# Editing a Nanobody against a Plant ADF-H Domain

## The target site and the starting design

The most distinctive residue of this site is a tryptophan, a broad aromatic side chain set among helical residues that are partly greasy and partly charged. It belongs to an ADF-H domain-containing protein from a flowering plant (Magnoliopsida), a member of a fold family best known for binding actin. The binder is a nanobody of 113 residues. Both chains are numbered sequentially from their first residue, so the nanobody numbers follow no antibody scheme.

Target sequence: MAMAFKMATEGMRVKQECLSSFMEMKWKKASRYVVFKIDEKSREVMVDKVGRPGDGYEGLAASLPLDDCRYAVFDFDFVTVDNCQKSKIFFITWSPTASRIRSKMLYATSKQGLRRLLEGIHYEVQATDAAEMGFDVIKERAK

Starting nanobody: QVQLQESGGGLVQPGGSLRLSCAASGTIVSENIMGWYRQAPGKERELVASILTSGTLFYAESVEGRFTISRDNVKNTLYLQMNSLKPEDTAMYYCRDFMTMSWGQGTQVTVSS

Backbone model:
Amino acid sequence: MAMAFKMATEGMRVKQECLSSFMEMKWKKASRYVVFKIDEKSREVMVDKVGRPGDGYEGLAASLPLDDCRYAVFDFDFVTVDNCQKSKIFFITWSPTASRIRSKMLYATSKQGLRRLLEGIHYEVQATDAAEMGFDVIKERAK
Amino acid sequence: QVQLQESGGGLVQPGGSLRLSCAASGTIVSENIMGWYRQAPGKERELVASILTSGTLFYAESVEGRFTISRDNVKNTLYLQMNSLKPEDTAMYYCRDFMTMSWGQGTQVTVSS
Repeated sequence: MAMAFKMATEGMRVKQECLSSFMEMKWKKASRYVVFKIDEKSREVMVDKVGRPGDGYEGLAASLPLDDCRYAVFDFDFVTVDNCQKSKIFFITWSPTASRIRSKMLYATSKQGLRRLLEGIHYEVQATDAAEMGFDVIKERAK
Repeated sequence: QVQLQESGGGLVQPGGSLRLSCAASGTIVSENIMGWYRQAPGKERELVASILTSGTLFYAESVEGRFTISRDNVKNTLYLQMNSLKPEDTAMYYCRDFMTMSWGQGTQVTVSS
């Protein structure tokens, strides 16, 4: 029985920085997004990039590679018709068409390990291209 | 094996204080994301306070200014100092190591007149 298959079905090790960065985004508004990646050699989920407060959706989209998978969390901040400030947190699975099949499978099977640590996610989105990350799509899911 | 043992709960009058302790083994309190949760009867467990690896502290809005989370590296112990206690603070209080997702048995805090 290959060790890699067992680790993949039980998820990868998740570095504490993943949870720390998410908690700082959620509770301290330290960032608008955090991008995570899998390091295949070490078998770990780790932080790839932490956005700045002014680095919103456009910065997140620019941070996602066209040929590899990622996970991300995004704090979508908007104003309701009643002038109330609202925040909805999205968990995004980025799986672009040009990514390797092995990468797609690895991210699909490892998702639960990271996801289970992230309390307070309102919506989950799976995106295969930048169009699925458009403002209208995110706003529609936040309603 | 991570083991967490809460203590220090009890019965107090409104306005009183209690200090909860969480003795840990199999993990190093000062090097991990740690926190306190509580669960009132008929309610979901809720996060009360946490301390991140960066040293950042978080408190639920309902306890901000009244509760203080801290730790003692020598004793490998997490603390929750609870002041100005209200009947609404009545709950079972749990210590948590966030990465292992394990829970202790909890310690009961009851605030009644």

The tryptophan is Trp27. Near it on the target's helices lie Leu19, Ser20, Met23, Glu24 and Lys28, with Gln16 further along and Glu119 in a separate loop. In the starting design, the binder's Leu47 and Phe58 pack on Trp27, its Ile33, Leu52 and Phe98 cover Met23, and its Arg96 forms a salt bridge with Glu119. The structures and every effect on binding described here are computed predictions; none has been measured.

## Trial 1: S50G/L52S/F98Y

This trial makes two edits in CDR2, S50G and L52S, and one in CDR3, F98Y. The triple variant ranks far worse than the starting design, which remains the running best. Before the edits, Leu52 packs on the target's Met23 and Glu24, Phe98 packs on Leu19 and Met23, and Ser50 only grazes Met23. Afterwards the model finds no binding pose it can trust. Two of the edits add a hydroxyl where the target offers greasy side chains, which may contribute, but the trial cannot separate the three.

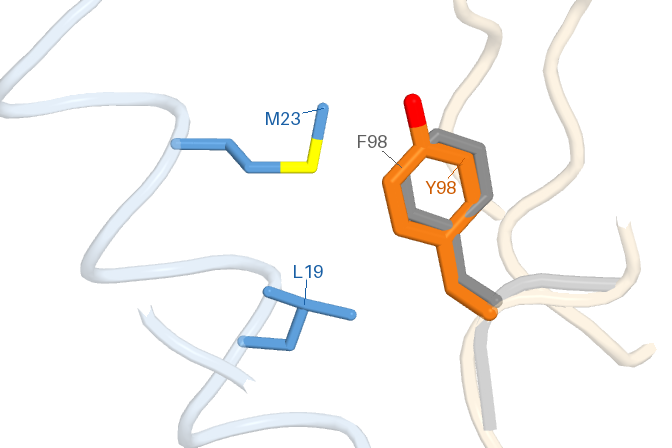
Close-up of F98Y, with the old side chain in gray, the new one in orange and the target's Leu19 and Met23 in blue. In every panel, a dashed line is a polar contact in that particular model; a bond that most other predictions lack is treated as absent in the text.

## Trial 2: S54D

The edit S54D places an acidic side chain in CDR2. It ranks far worse, and the running best stays. Ser54 has no lasting contact with the target, and with Asp54 the predicted complex loses its reliable pose. The contacts therefore do not explain so large a drop. One possibility is that a new negative charge is unwelcome in a loop that already meets the target's acidic Glu24 through Leu52.

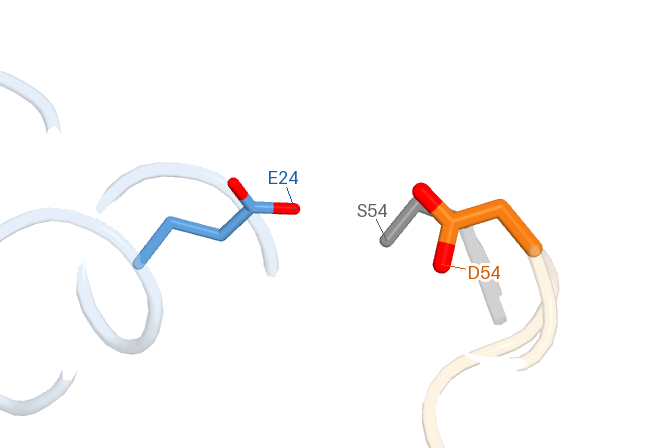
Close-up of S54D, with the variant laid onto the earlier design's pose and the target's Glu24 drawn.

## Trial 3: I33V/T56N/F98W

Here the edits fall in all three CDRs: I33V in CDR1, T56N in CDR2 and F98W in CDR3. Together they rank far worse than the running best, which is unchanged. Ile33 packs on the target's Leu19, Ser20 and Met23, Phe98 shares Leu19 and Met23, and Thr56 makes only light contact with Glu24 and Lys28. None of these contacts can be placed with confidence in the variant. The combination leaves open which edit is responsible.

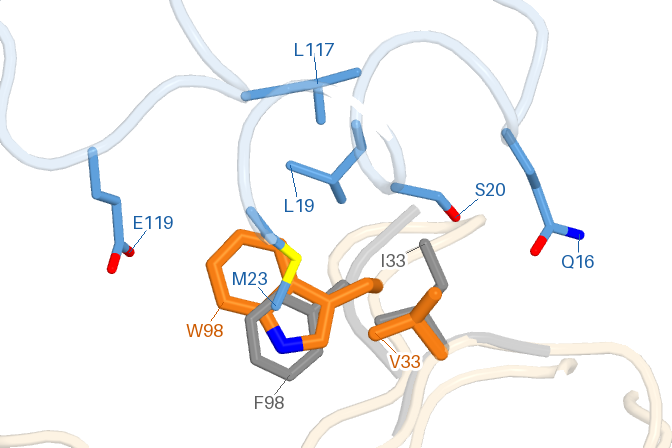
Close-up of F98W and I33V, with the variant laid onto the earlier design's pose and the target's Gln16, Leu19, Ser20, Met23, Leu117 and Glu119 drawn.

## Trial 4: F98W

F98W is now tried alone in CDR3. It too ranks far worse, and the running best holds. Phe98 packs on the target's Leu19 and Met23; with Trp98, no dependable pose emerges. Both side chains are aromatic, so the larger size of tryptophan is a plausible cause. This single edit is enough to produce a drop like that of trial 3, although I33V and T56N remain untested by themselves.

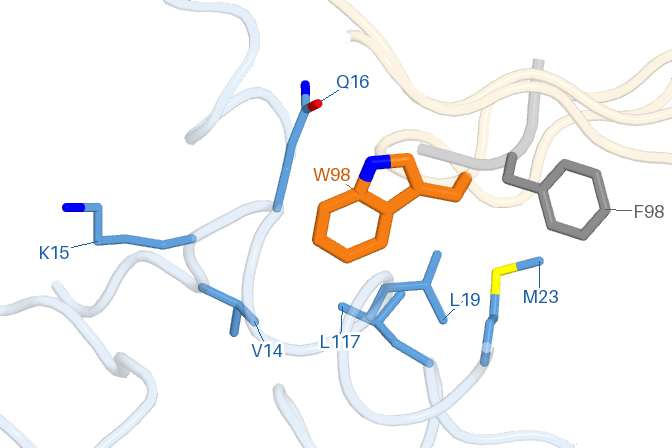
Close-up of F98W, with the target's Val14, Lys15, Gln16, Leu19, Met23 and Leu117 drawn.

## Trial 5: T53N

T53N exchanges one small polar residue of CDR2 for another. It ranks better, and the variant becomes the running best. Thr53 touches the target's Gln16 only lightly, and Asn53 does the same. The listed contacts thus give no reason for the gain.

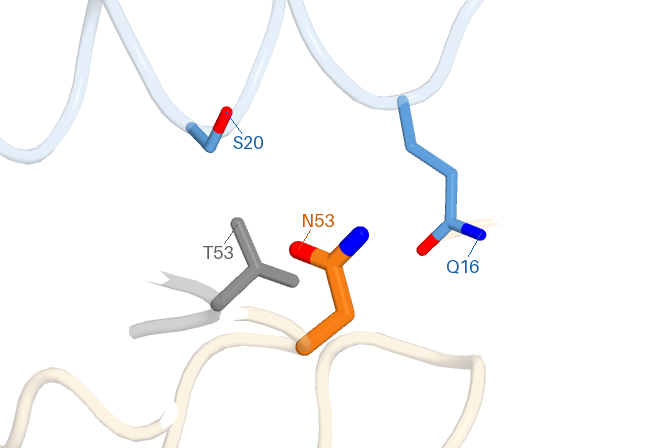
Close-up of T53N, with the target's Gln16 and Ser20 drawn.

## Trial 6: F58S

The edit F58S replaces an aromatic side chain in CDR2 with a small polar one. It ranks far worse, so the running best is kept. In that design Phe58 packs on the target's Met23, Glu24, Trp27 and Lys28, a wide share of the site. With Ser58 the model has no firm pose. Serine probably offers too little nonpolar surface to replace this packing.

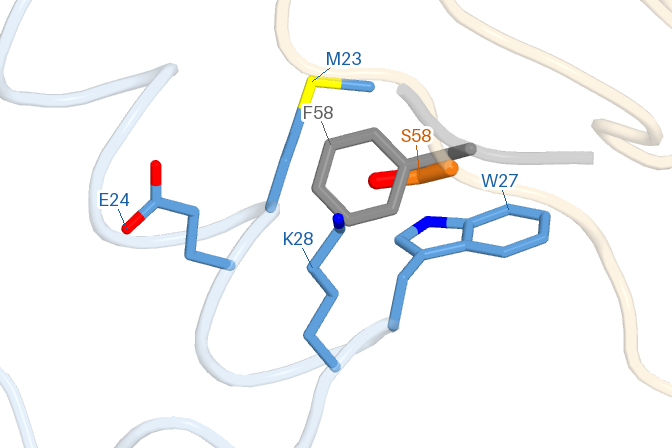
Close-up of F58S, with the target's Met23, Glu24, Trp27 and Lys28 drawn.

## Trial 7: L52S

L52S, one of the edits of trial 1, is tested alone in CDR2. It ranks far worse, and the running best stands. Leu52 packs on the target's Ser20 and Met23, whereas Ser52 leaves the complex without a credible pose. Losing a greasy side chain next to Met23 is a likely reason. The edit is sufficient for a drop as large as that of trial 1, which leaves the parts played by S50G and F98Y unknown.

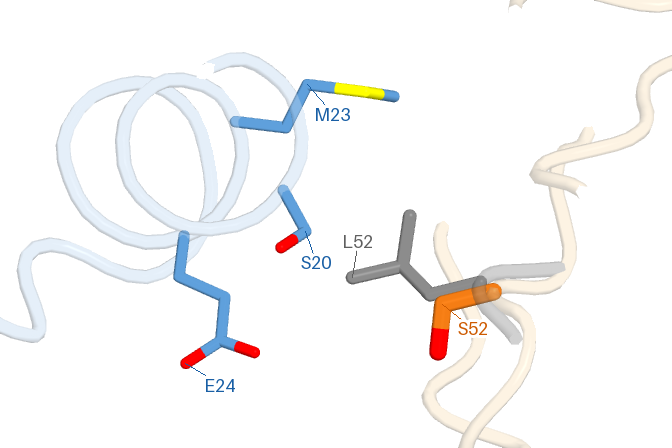
Close-up of L52S, with the variant laid onto the earlier design's pose and the target's Ser20, Met23 and Glu24 drawn.

## Trial 8: N32T

N32T alters a polar residue of CDR1. It ranks about the same, and the running best is retained. Asn32 hydrogen-bonds to the target's Gln16, while Thr32 merely brushes it. The lost bond carries no visible cost, which suggests that it adds little to the predicted binding.

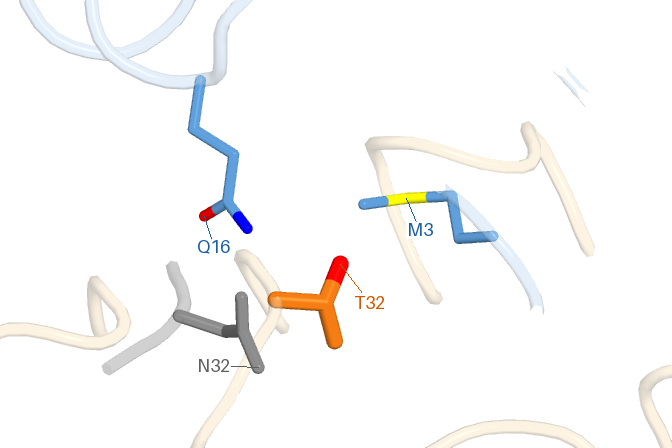
Close-up of N32T, with the target's Met3 and Gln16 drawn.

## Trial 9: L52T

L52T returns to the same CDR2 position with a different polar residue. It ranks worse, though not far worse, and the running best does not change. The packing of Leu52 on the target's Ser20 and Met23 shrinks to a faint contact between Thr52 and Ser20. As with serine, the loss of nonpolar contact with Met23 probably matters.

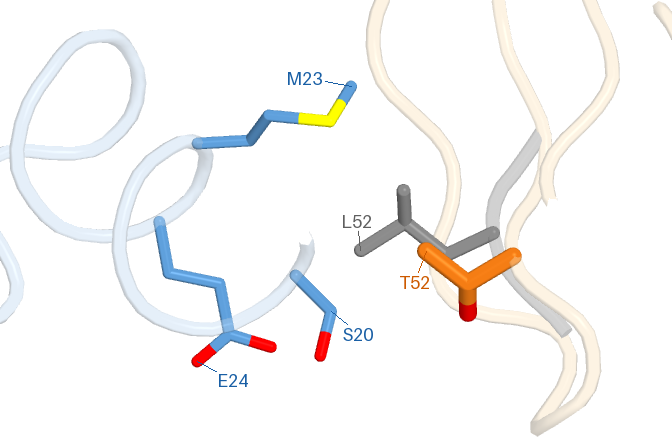
Close-up of L52T, with the target's Ser20, Met23 and Glu24 drawn.

## Trial 10: T100F

T100F puts a large aromatic side chain into CDR3. The variant ranks worse, leaving the running best in place. Neither Thr100 nor Phe100 keeps a stable contact with the target, so the contacts do not account for the decline. They show only that the added bulk finds no lasting partner.

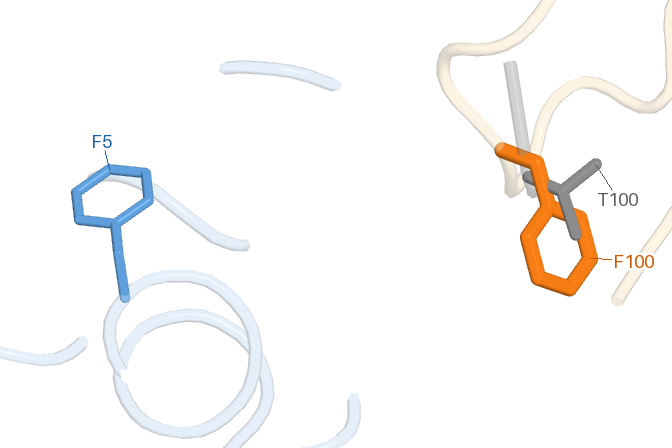
Close-up of T100F, with the target's Phe5 drawn.

## Trial 11: N32R/F58P/F98L

This trial combines N32R in CDR1, F58P in CDR2 and F98L in CDR3. The variant ranks far better and becomes the running best. Arg32 loses the hydrogen bond of Asn32 to the target's Gln16 and only skims that residue. Pro58 keeps the packing on Trp27 and Lys28 but gives up Met23 and Glu24. Leu98 packs on Met23, where Phe98 packs on Leu19. Elsewhere, the binder's Leu57 gains packing on Met23 and Lys28, while Leu52 loses Met23 and Met101 loses Leu117. The gain belongs to the set, since no edit is isolated.

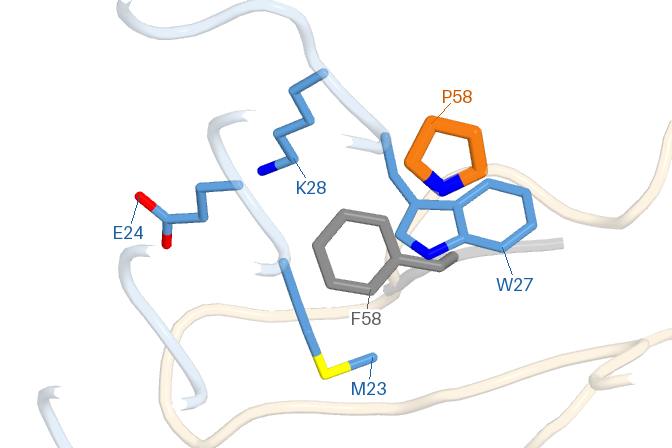
Close-up of F58P, with the target's Met23, Glu24, Trp27 and Lys28 drawn.

## Trial 12: L98I

L98I changes only the shape of a nonpolar side chain in CDR3. It ranks worse, and the running best remains. Ile98 keeps the packing of Leu98 on the target's Met23 and even adds Leu19, while the binder's Tyr37 stops packing on Glu119. Size and polarity hardly differ between the two residues, so side-chain shape may matter here, but the contacts do not settle the question.

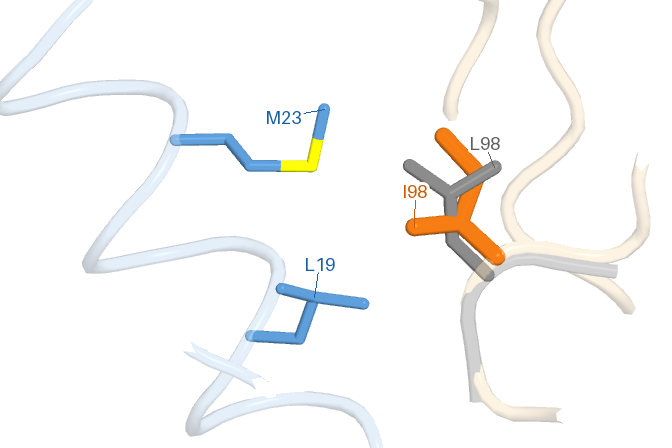
Close-up of L98I, with the target's Leu19 and Met23 drawn.

## Trial 13: P58G

P58G strips the side chain from position 58 in CDR2. It ranks about the same, so the running best is not replaced. Pro58 packs on the target's Trp27 and Lys28, and Gly58 barely reaches Trp27. Around it, Ser50 gains packing on Trp27, Leu52 regains Met23 and Thr56 hydrogen-bonds to Glu24, while Leu57 loses its packing on Met23 and Lys28. These neighboring gains may offset the losses.

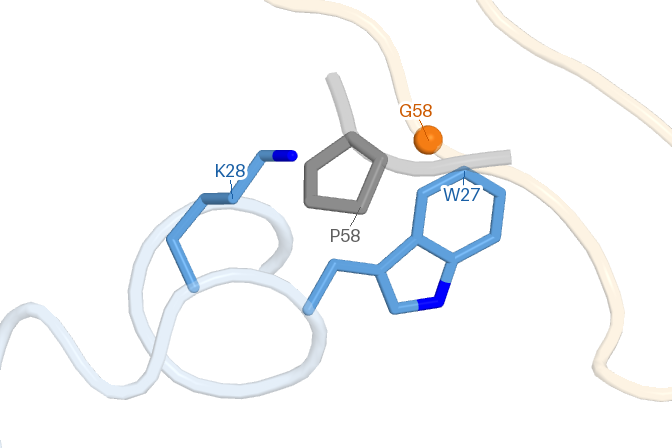
Close-up of P58G, with the target's Trp27 and Lys28 drawn.

## Trial 14: P58I

P58I places a branched nonpolar side chain at the same CDR2 position. It ranks better and becomes the running best. Ile58 packs on the target's Met23 and Trp27, giving up Lys28. Leu52 again packs on Met23, Thr56 hydrogen-bonds to Glu24, and the backbone of Ile33 hydrogen-bonds to Gln16; Leu57 loses its packing on Met23 and Lys28. Glycine brings the same changes at Leu52, Thr56 and Leu57 without a gain in rank, so the nonpolar contact of Ile58 itself is a reasonable explanation.

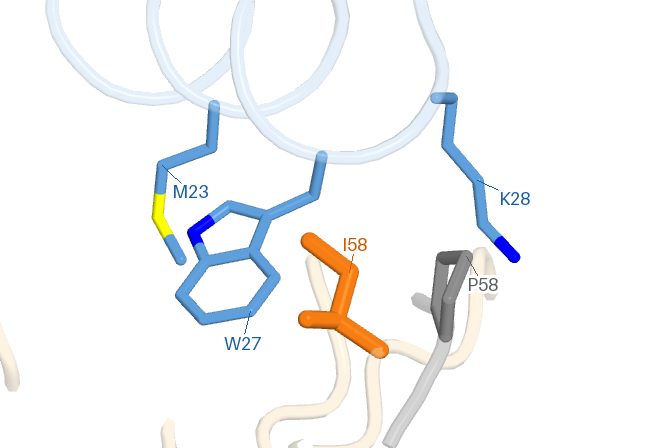
Close-up of P58I, with the target's Met23, Trp27 and Lys28 drawn.

## Trial 15: L52Y

L52Y introduces a larger, aromatic side chain with a hydroxyl in CDR2. It ranks far worse, and the running best is unchanged. Leu52 now packs on the target's Ser20, Met23 and Glu24; with Tyr52, the model cannot commit to a pose. The extra size or the added polarity may be at fault.

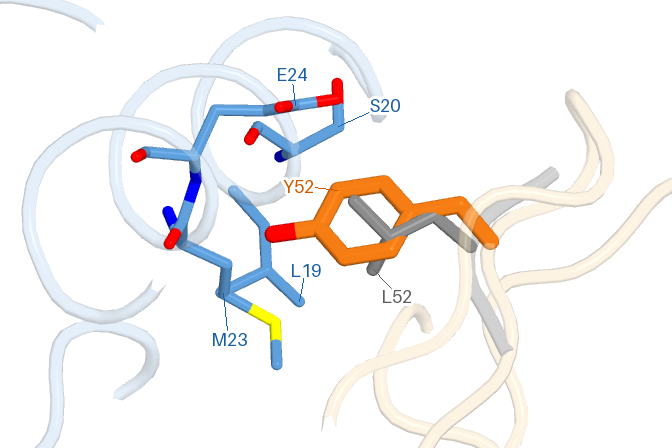
Close-up of L52Y, with the variant laid onto the earlier design's pose and the target's Leu19, Ser20, Met23 and Glu24 drawn.

## Trial 16: L52I/T56I/I58L

All three edits, L52I, T56I and I58L, lie in CDR2. Together they rank worse, and the running best persists. Ile52 keeps the contacts of Leu52 with the target's Ser20, Met23 and Glu24. Leu58 keeps Met23 and Trp27 and adds Lys28, and the binder's Ala60 gains packing on Trp27. Ile56, by contrast, loses the hydrogen bond of Thr56 to Glu24 and its packing on Lys28. Swapping a polar side chain for a greasy one there is the likeliest cost, though the trial does not isolate it.

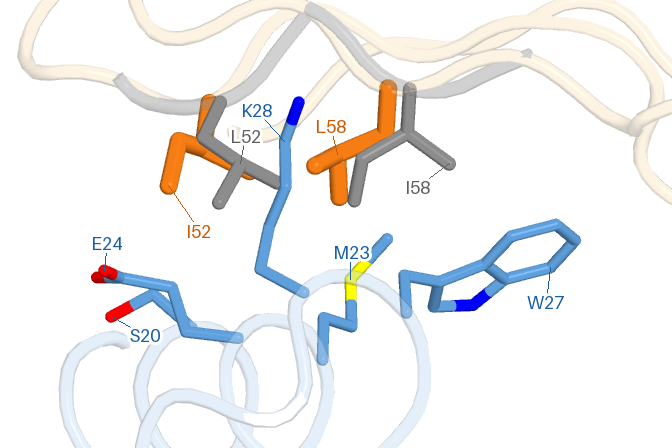
Close-up of I58L and L52I, with the target's Ser20, Met23, Glu24, Trp27 and Lys28 drawn.

## Trial 17: L52N

L52N sets a polar amide at this CDR2 position. It ranks far worse, and the running best stays. The packing of Leu52 on the target's Ser20, Met23 and Glu24 disappears, Asn52 finds no stable partner, and the whole pose shifts. The hydrogen bonds from Ile33 to Gln16 and from Thr56 to Glu24 go too, as does the packing of Thr56 on Lys28. A polar side chain is probably a poor match for Met23.

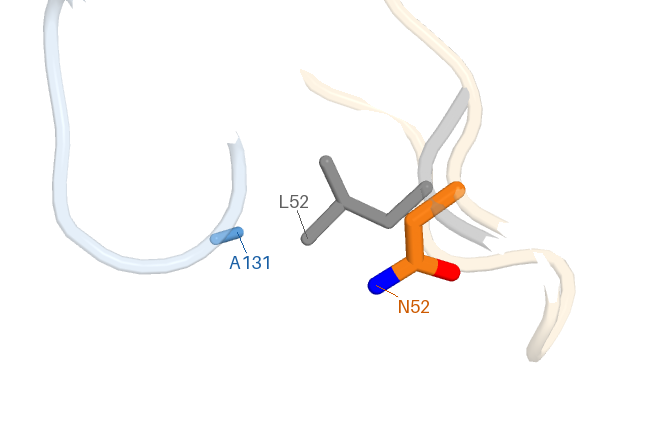
Close-up of L52N, with the old binder laid onto the new pose and the target's Ala131 drawn.

## The best design

The overall best is the variant from trial 14. It differs from the starting design by N32R, T53N, F58I and F98L, and it ranks far better, with a confidently predicted interface.

Final nanobody: QVQLQESGGGLVQPGGSLRLSCAASGTIVSERIMGWYRQAPGKERELVASILNSGTLIYAESVEGRFTISRDNVKNTLYLQMNSLKPEDTAMYYCRDLMTMSWGQGTQVTVSS

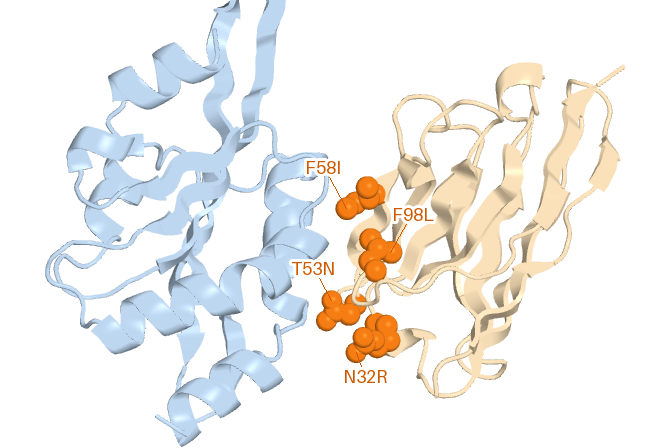
The whole final complex, with the target in pale blue, the binder in pale orange and the side chains that differ from the start as orange spheres.

## What this target wants from a binder

The predictions favor a nonpolar center built around the target's Met23 and Trp27. Position 52 is the clearest case: leucine serves well, while serine, threonine, asparagine and tyrosine each rank lower when tried alone. Isoleucine keeps leucine's contacts there but appears only in a losing combination, so its own effect is unknown.

Position 58 also favors a nonpolar side chain that reaches Trp27. Isoleucine ranks above proline, glycine matches proline, and serine fails in place of phenylalanine in an earlier background. At position 98, leucine ranks above isoleucine, and tryptophan is best avoided. Leucine's advantage over phenylalanine is less certain, because that edit came with two others.

Around this center, the computed interface uses polar and charged partners. Thr56 meets Glu24 and Lys28, and its replacement by isoleucine coincides with a worse rank, again in a combination. Arg96 pairs with Glu119, with Tyr37 hydrogen-bonding to the same residue; neither is edited, so their importance is inferred from contacts alone. The side-chain hydrogen bond from position 32 to Gln16 appears dispensable.

Finally, contact is not the whole story. Aspartate at position 54 and phenylalanine at position 100 are predicted to hurt, and asparagine at position 53 to help, although none of these positions has more than a light touch on the target.